# Side-chain replacements in a minibinder for an HxlR-family regulator

The target is an HxlR-family transcriptional regulator from Limosilactobacillus.

Target sequence: MDFGNGSGKMTEGKTESGLAYTLNIMANQWQPTMIYWLGFRPLKKKELLMLLPKLSNDQLSAELHTLQNLRIVNPVKNDEDQYSLTDDGDQLRQLIVSSSLWGLQQQDDNEDLISANVVEPENTASLRDLVKYNDTVEKYLG

Starting binder: SKAQQQARLVFLYWLVNQLKKGGATKEELDGAEKLIDIIAAQPDTDLSEENQKRKSNAVKRGKKLIEEGRAQ

This is the structural model for those sequences.
């Protein structure tokens, strides 16, 4: 029994909702974008580093390990260490995509009301980066 | 699949937002147009009519921004 100021108190039975579980993953700096790209096709770690250039190799490995423990991704057995989404991962990806579309439309429709707060995620590859790897990105999108 | 068509629409919105920043080089503008053309060529019939229109409008907006950037 915790007698603290609530941060360590777990007596209410509302601590881990399904929505909270999902939002914890979706709020991660790297994981939603990794899941998004993995939904197009299985990807090697090197391809993920190309798509998320601010993500270090060590951090990528940590994020993949976390997603594997959550049963969102699995390694594909081959010499190149590819990863793919599980069925659960693909369902989560659908939520990420739908949420992103809704948010992007709201931002576009409400630009006058929220323009000062429109900030691009720091983990998004720049236009220069995507053009540099254009042929590879075409395969992901086509 | 609907999920893939939606995912391509997400990318298209992102690309248009990159183009809005201005200052893209000729190479970047050419690359962006190629990516827009690839997305525009993909099936979108599993999208809602609203999202099909959003895709069409985003393609037009992206190409307009590219034309403007080339004129600079």
């Amino acid at each position: 029994m915790d007698f603290g100021n609530g941060s360590g108190k777990m007596t209410e039975g509302k601590t881990e909702s399904g929505l909270a579980y999902t939002l914890n993953i979706m709020a991660n700096q790297w994981q939603p974008t990794m899941i998004y790209w993995l939904g197009f096709r299985p990807l090697k770690k090197k391809e993920l580093l190309m798509l998320l250039p601010k993500l270090s190799n060590d951090q990528l490995s940590a994020e993949l390990h976390t997603l594997q423990n959550l049963r969102i991704v699995n390694p594909v057995k081959n010499d190149e260490d590819q990863y793919s989404l599980t069925d659960d991962g693909d369902q989560l990806r659908q939520l990420i995509v739908s949420s992103s579309l809704w948010g992007l439309q709201q931002q576009d429709d409400n630009e006058d009301l929220i323009s000062a707060n429109v900030v691009e995620p720091e983990n998004t590859a720049s236009l220069r980066d995507l053009v540099k790897y254009n042929d590879t990105v075409e395969k992901y999108l086509g | 699949s609907k999920a893939q068509q939606q995912a391509r629409l997400v990318f298209l919105y992102w690309l248009v937002n990159q183009l809005k920043k201005g200052g893209a080089t000729k190479e970047e503008l050419d690359g962006a147009e190629k990516l827009i053309d690839i997305i525009a060529a993909q099936p979108d019939t599993d999208l809602s009519e609203e999202n099909q229109k959003r895709k069409s409008n985003a393609v037009k907006r992206g190409k307009k921004l590219i034309e403007e950037g080339r004129a600079q």

All structures here are modelled, so every binding effect is a prediction rather than a measurement.

## Helix 1 and the neighbouring helices

The first mutant is R8E+E27I+R54W. Binder R8 hydrogen-bonds to the backbone of target L141, E27 grazes target V131, and R54 lies against target Q105. Versus the starting design, it is predicted to bind worse. W54 reaches target Q105 and D109, but E8 cannot donate the backbone hydrogen bond, a plausible cost.

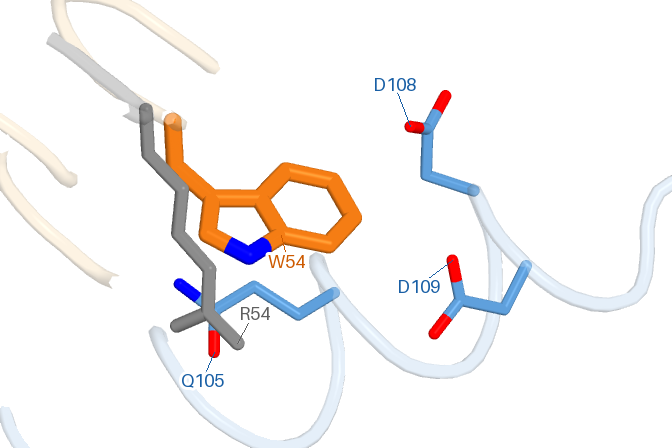
R54W near target Q105, D108 and D109, with the old side chain gray, the new one orange and target residues blue. Here and below, any dashes link polar atoms that lie close in one sampled model; the text follows the consensus of the predictions, so the two can differ.

In Q4N+W14F, the original Q4 contacts target G39, F40 and R93, while W14 covers the target's T124–S126 loop and L130. Introduced into the binder, the pair improves predicted affinity and becomes the running best. N4 keeps target F40 and R93, F14 keeps A125 and L130, and binder R8 and F11 gain packing. The smaller side chains may let helix 1 seat better.

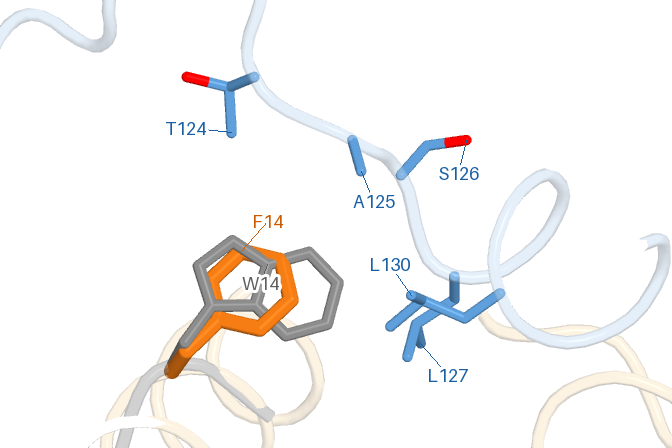
W14F beside target T124, A125, S126 and L130.

Next is G31M+L35K+Q42Y. Binder G31 skims target V131 and N134, L35 rests on target V137 and E138, and Q42 meets target G142. Modelled binding is weaker than that of the running best. All three gain interactions, including a K35 salt bridge to target E138, but these may not repay putting a charge where leucine packed.

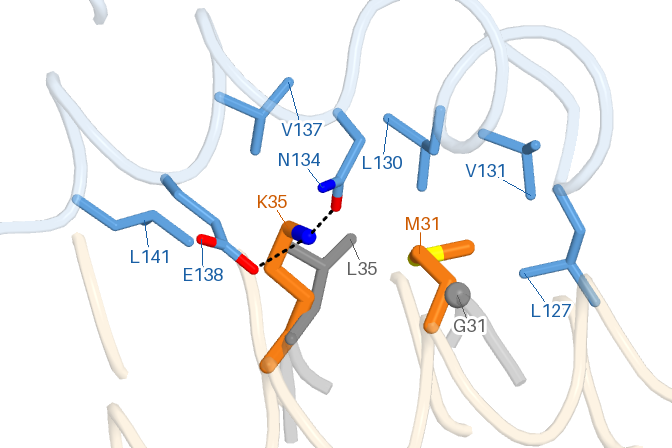
L35K and G31M facing target L127, L130, V131, N134, V137 and E138.

N4Q+N17R changes binder N4, on target F40 and R93, and N17, which brushes target L104. If both replacements are made, the binder is expected to bind worse. Q4 regains its hydrogen bond to the target G39 backbone and R17 bonds to target Q107. However, binder R8 comes off target F40, hinting that the shorter N4 suits the neighbouring packing.

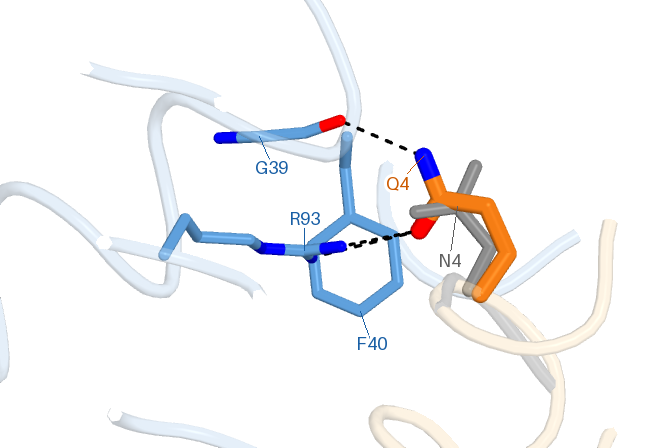
N4Q beside target G39, F40 and R93.

E28T+L35N replaces binder E28, which lies along target L127, R128 and V131 and pairs with the arginine, and L35, on target V137 and E138. Versus the running best, computed binding is worse. T28 retains only target L127, and N35 trades its packing for a hydrogen bond to target N134. Lost nonpolar contact is a likely cause.

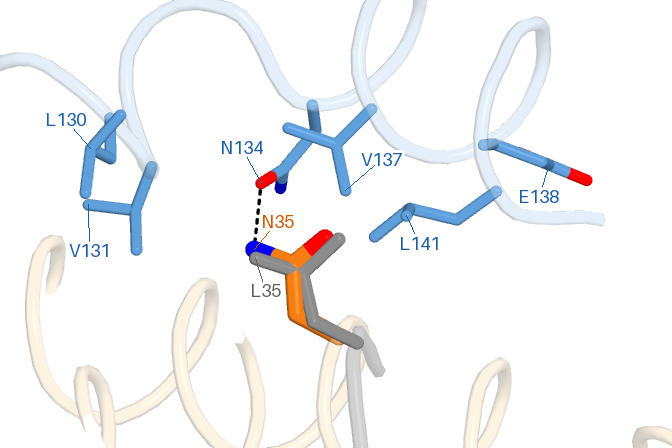
L35N near target N134, V137 and E138.

## Around target Y36 and F40

N4Y+K21A+Q42L alters binder N4, on target F40 and R93, K21, salt-bridged to target E120, and Q42, on target G142. Together they severely compromise predicted affinity. The binder cannot be placed reliably, so there are no new contacts to explain the loss.

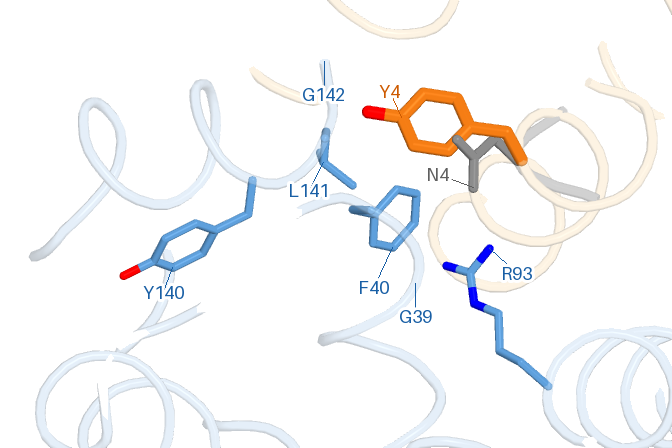
N4Y with target G39, F40 and R93.

In A7W+K34R, binder A7 starts out nestled among target Y36, F40 and V97, and K34 pairs with target E138. This mutant's modelled binding is far weaker than the running best's. R34 keeps the salt bridge, while W7 loses target V97 and the backbone hydrogen bond to target Y36. The indole is probably too large for this site.

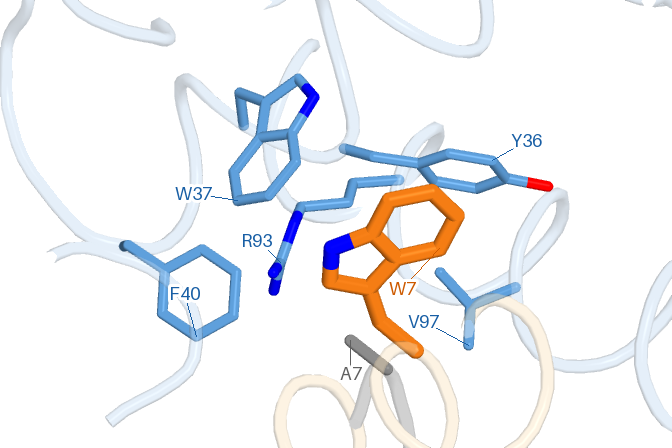
A7W among target Y36, W37, F40 and V97.

A7T+K20Y changes the same alanine along with binder K20, which bridges to target D108 and E111. With these replacements, the binder is expected to bind worse. T7 now meets target Y140, Y20 forms neither salt bridge, and binder N4 loses its partners. The helix appears displaced, perhaps because even a small branched residue crowds position 7.

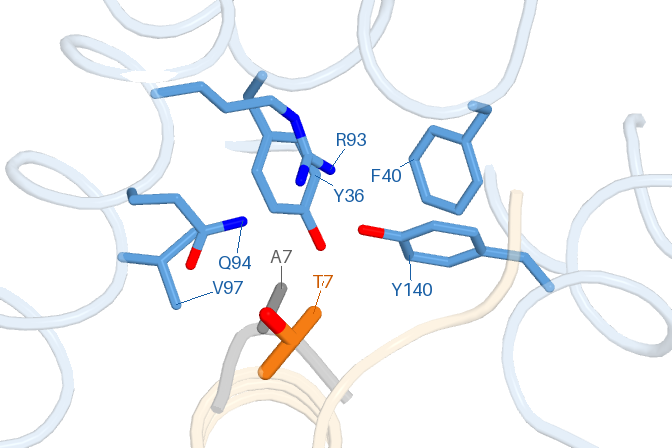
A7T with target Y36, F40, V97 and Y140.

## The central hydrophobic face and its rim

Q6K+K34R+A58L involves binder Q6, against target L101, K34, paired with target E138, and A58, which has no lasting target contact. Versus the running best, it is predicted to bind better, and all three are carried forward. K6 adds a hydrogen bond to target S98, and R34 keeps the salt bridge. L58 stays off the target, so any benefit from it would presumably come through the binder's fold. The contributions cannot be separated.

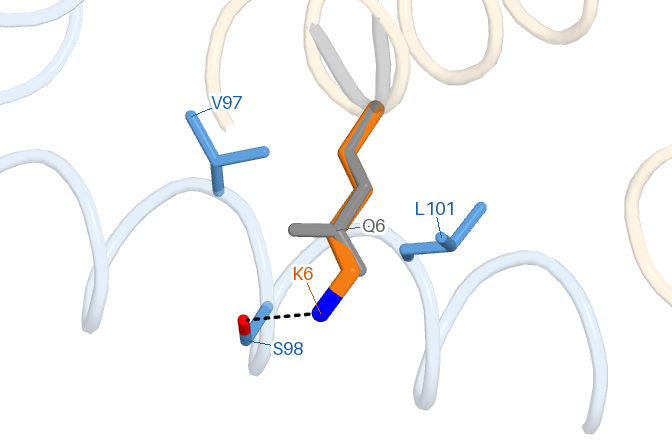
Q6K beside target V97, S98 and L101.

In F11V+Q18M+R54Y, binder F11 initially spans target W37, L130, V137 and L141. Q18 contacts target E120 and L127, and R54 contacts target Q105 and D109. Introducing the three sharply lowers computed affinity. V11 reaches only target Y36 and L141, suggesting that valine underfills the ring's hydrophobic site. The hydrogen bond to target E120 and the salt bridge to D109 also disappear.

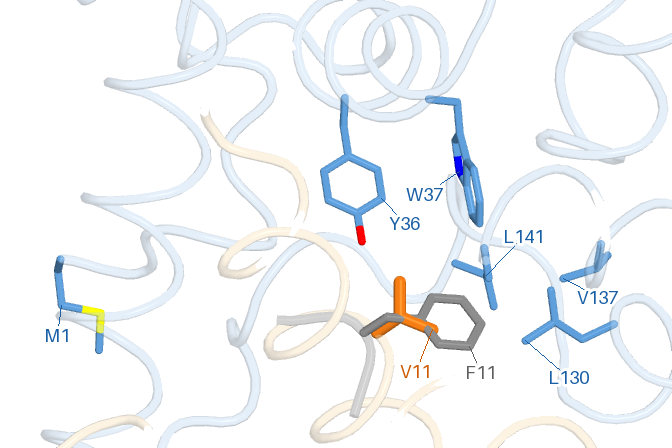
F11V among target Y36, W37, L130, V137 and L141.

Next comes A24E+E28D+R61P. Binder A24 grazes target L127, E28 lies along target L127, R128 and V131, and R61 pairs with target D108. Predicted binding is weaker than that of the running best. D28 forms a salt bridge to target R128 but gives up the two hydrophobic neighbours. Proline removes the charge pair at 61 and may distort helix 3.

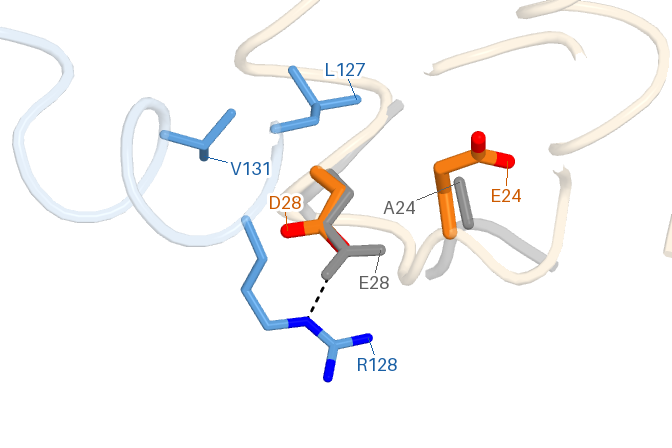
E28D and A24E near target L127, R128 and V131.

A7K+E27T replaces binder A7, enclosed by target Y36, F40 and V97, and E27, at the edge of target V131. If these changes are made, binding is expected to be much worse. K7 preserves alanine's contacts but brings a positive charge close to target R93, while binder N4 loses its hold there. Repulsion and crowding are both plausible.

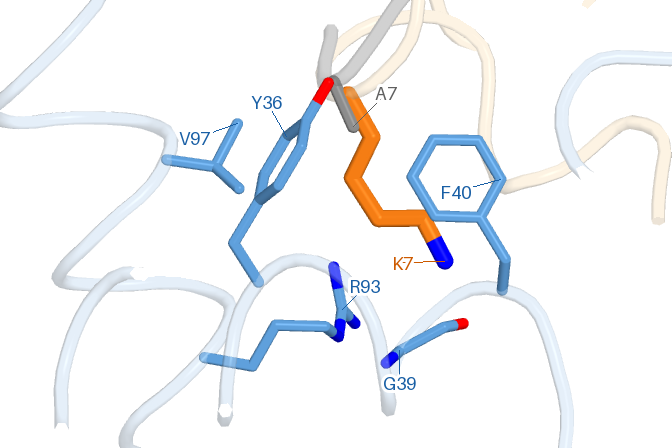
A7K among target Y36, G39, F40, R93 and V97.

N4Q+F14W+G62L restores two starting residues and changes a glycine with no stable target contact. Binder N4 touches target F40 and R93, and F14 touches target A125 and L130. Versus the running best, the mutant binds worse in the model. Q4 regains target G39 and W14 reaches target T124 and S126, but binder R8 and F11 lose the packing they gained earlier. This again argues for the smaller pair, although L62 could contribute.

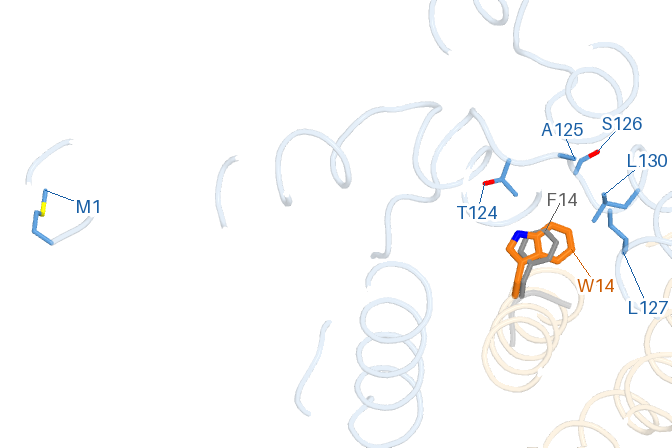
F14W beside target T124, A125, S126 and L130.

## The start of helix 1 and the face of helix 2

In A3T+K6L+R34E, binder A3 only skims target R93, Q94 and V97, K6 bonds to target S98 and rests on L101, and R34 pairs with target E138. Introduced together, the replacements improve predicted affinity and give the new running best. T3 settles against target Q94 and V97, L6 makes little contact, and E34 hydrogen-bonds to target N134. These gains may outweigh the lost interactions and the like charges of binder E34 and target E138.

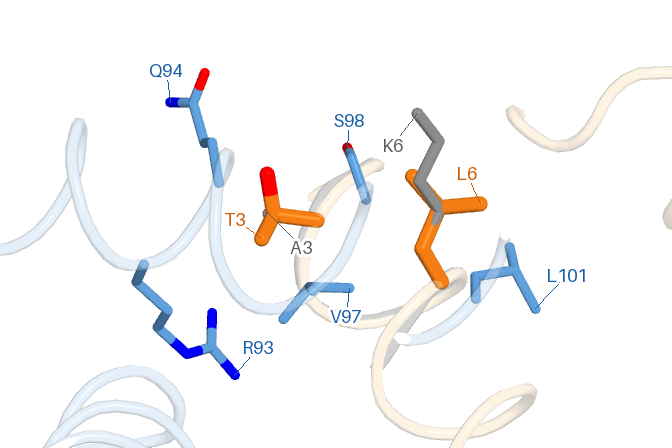
A3T and K6L near target Q94, V97, S98 and L101.

R8L+G31W changes binder R8, which lies on target F40 and bonds to the L141 backbone, and G31, lightly touching target V131 and N134. Its computed binding is weaker than the running best's. W31 makes broad contact along the target helix, yet binder I39 and Q42 lose target L141 and G142, and L8 lacks the hydrogen bond. Bulk at 31 may lever helix 2 away.

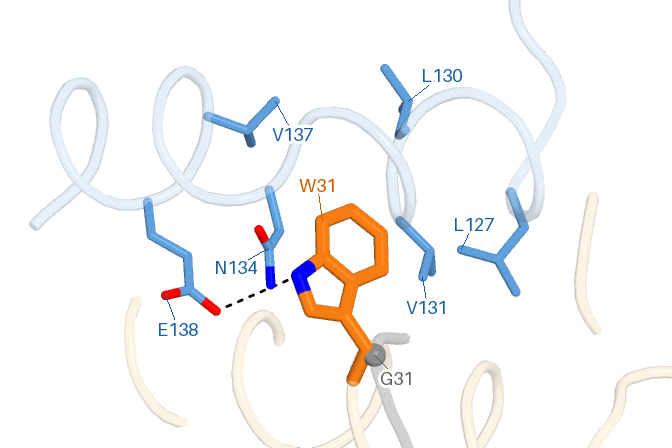
G31W against target L127, L130, V131, N134, V137 and E138.

T3H+V10I+E34K replaces binder T3, on target Q94 and V97, V10, on target L101 and L104, and E34, bonded to target N134. With all three made, the binder is expected to bind far worse. K34 restores the salt bridge to target E138, and I10 extends to target Y36 and V97, but binder H3 and A7 both lack packing against that valine. The added bulk may disturb the close fit of helix 1.

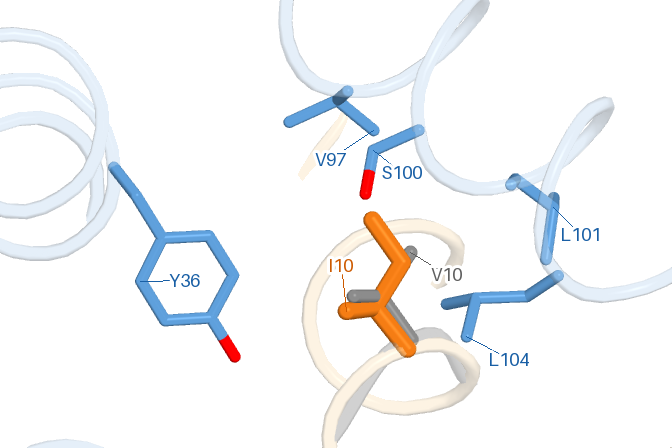
V10I among target Y36, V97, S100, L101 and L104.

## The whole interface

The best design carries A3T+Q4N+Q6L+W14F+K34E+A58L. It is predicted to bind far better than the start, with a confidently modelled interface.

Final binder: SKTNQLARLVFLYFLVNQLKKGGATKEELDGAEELIDIIAAQPDTDLSEENQKRKSNLVKRGKKLIEEGRAQ

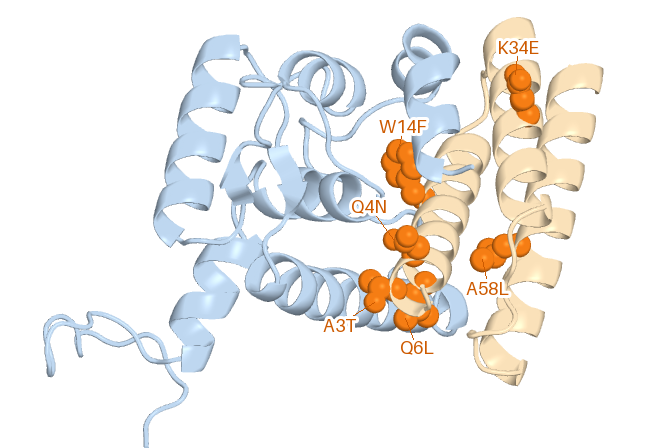
The final complex, with the target pale blue, the binder pale orange and side chains that differ from the start as orange spheres.

The predictions favor a closely seated helix 1, though every mutant combines replacements, so preferences at single positions are inferred. The binder does best with alanine at 7 against target Y36, F40 and V97, and valine at 10 against target L101 and L104. Phenylalanines at 11 and 14 cover the hydrophobic surface around target L130. Compact polar residues suit the helix's start, with threonine at 3 and asparagine at 4.

Around this core, the favored binder keeps R8 bonded to the target L141 backbone, glycine at 31, leucine at 35 on target V137, and an E28 long enough to lie along target L127 and V131. Binder K20, K21, R54 and R61 complement target E111, E120, D109 and D108, respectively, whereas position 34 does not need a salt bridge.

The models argue against bulk or charge at 7, larger residues at 4, 10 and 31, a small residue at 11, and polar ones at 35. Added contacts often accompany weaker predicted binding when existing ones are lost elsewhere.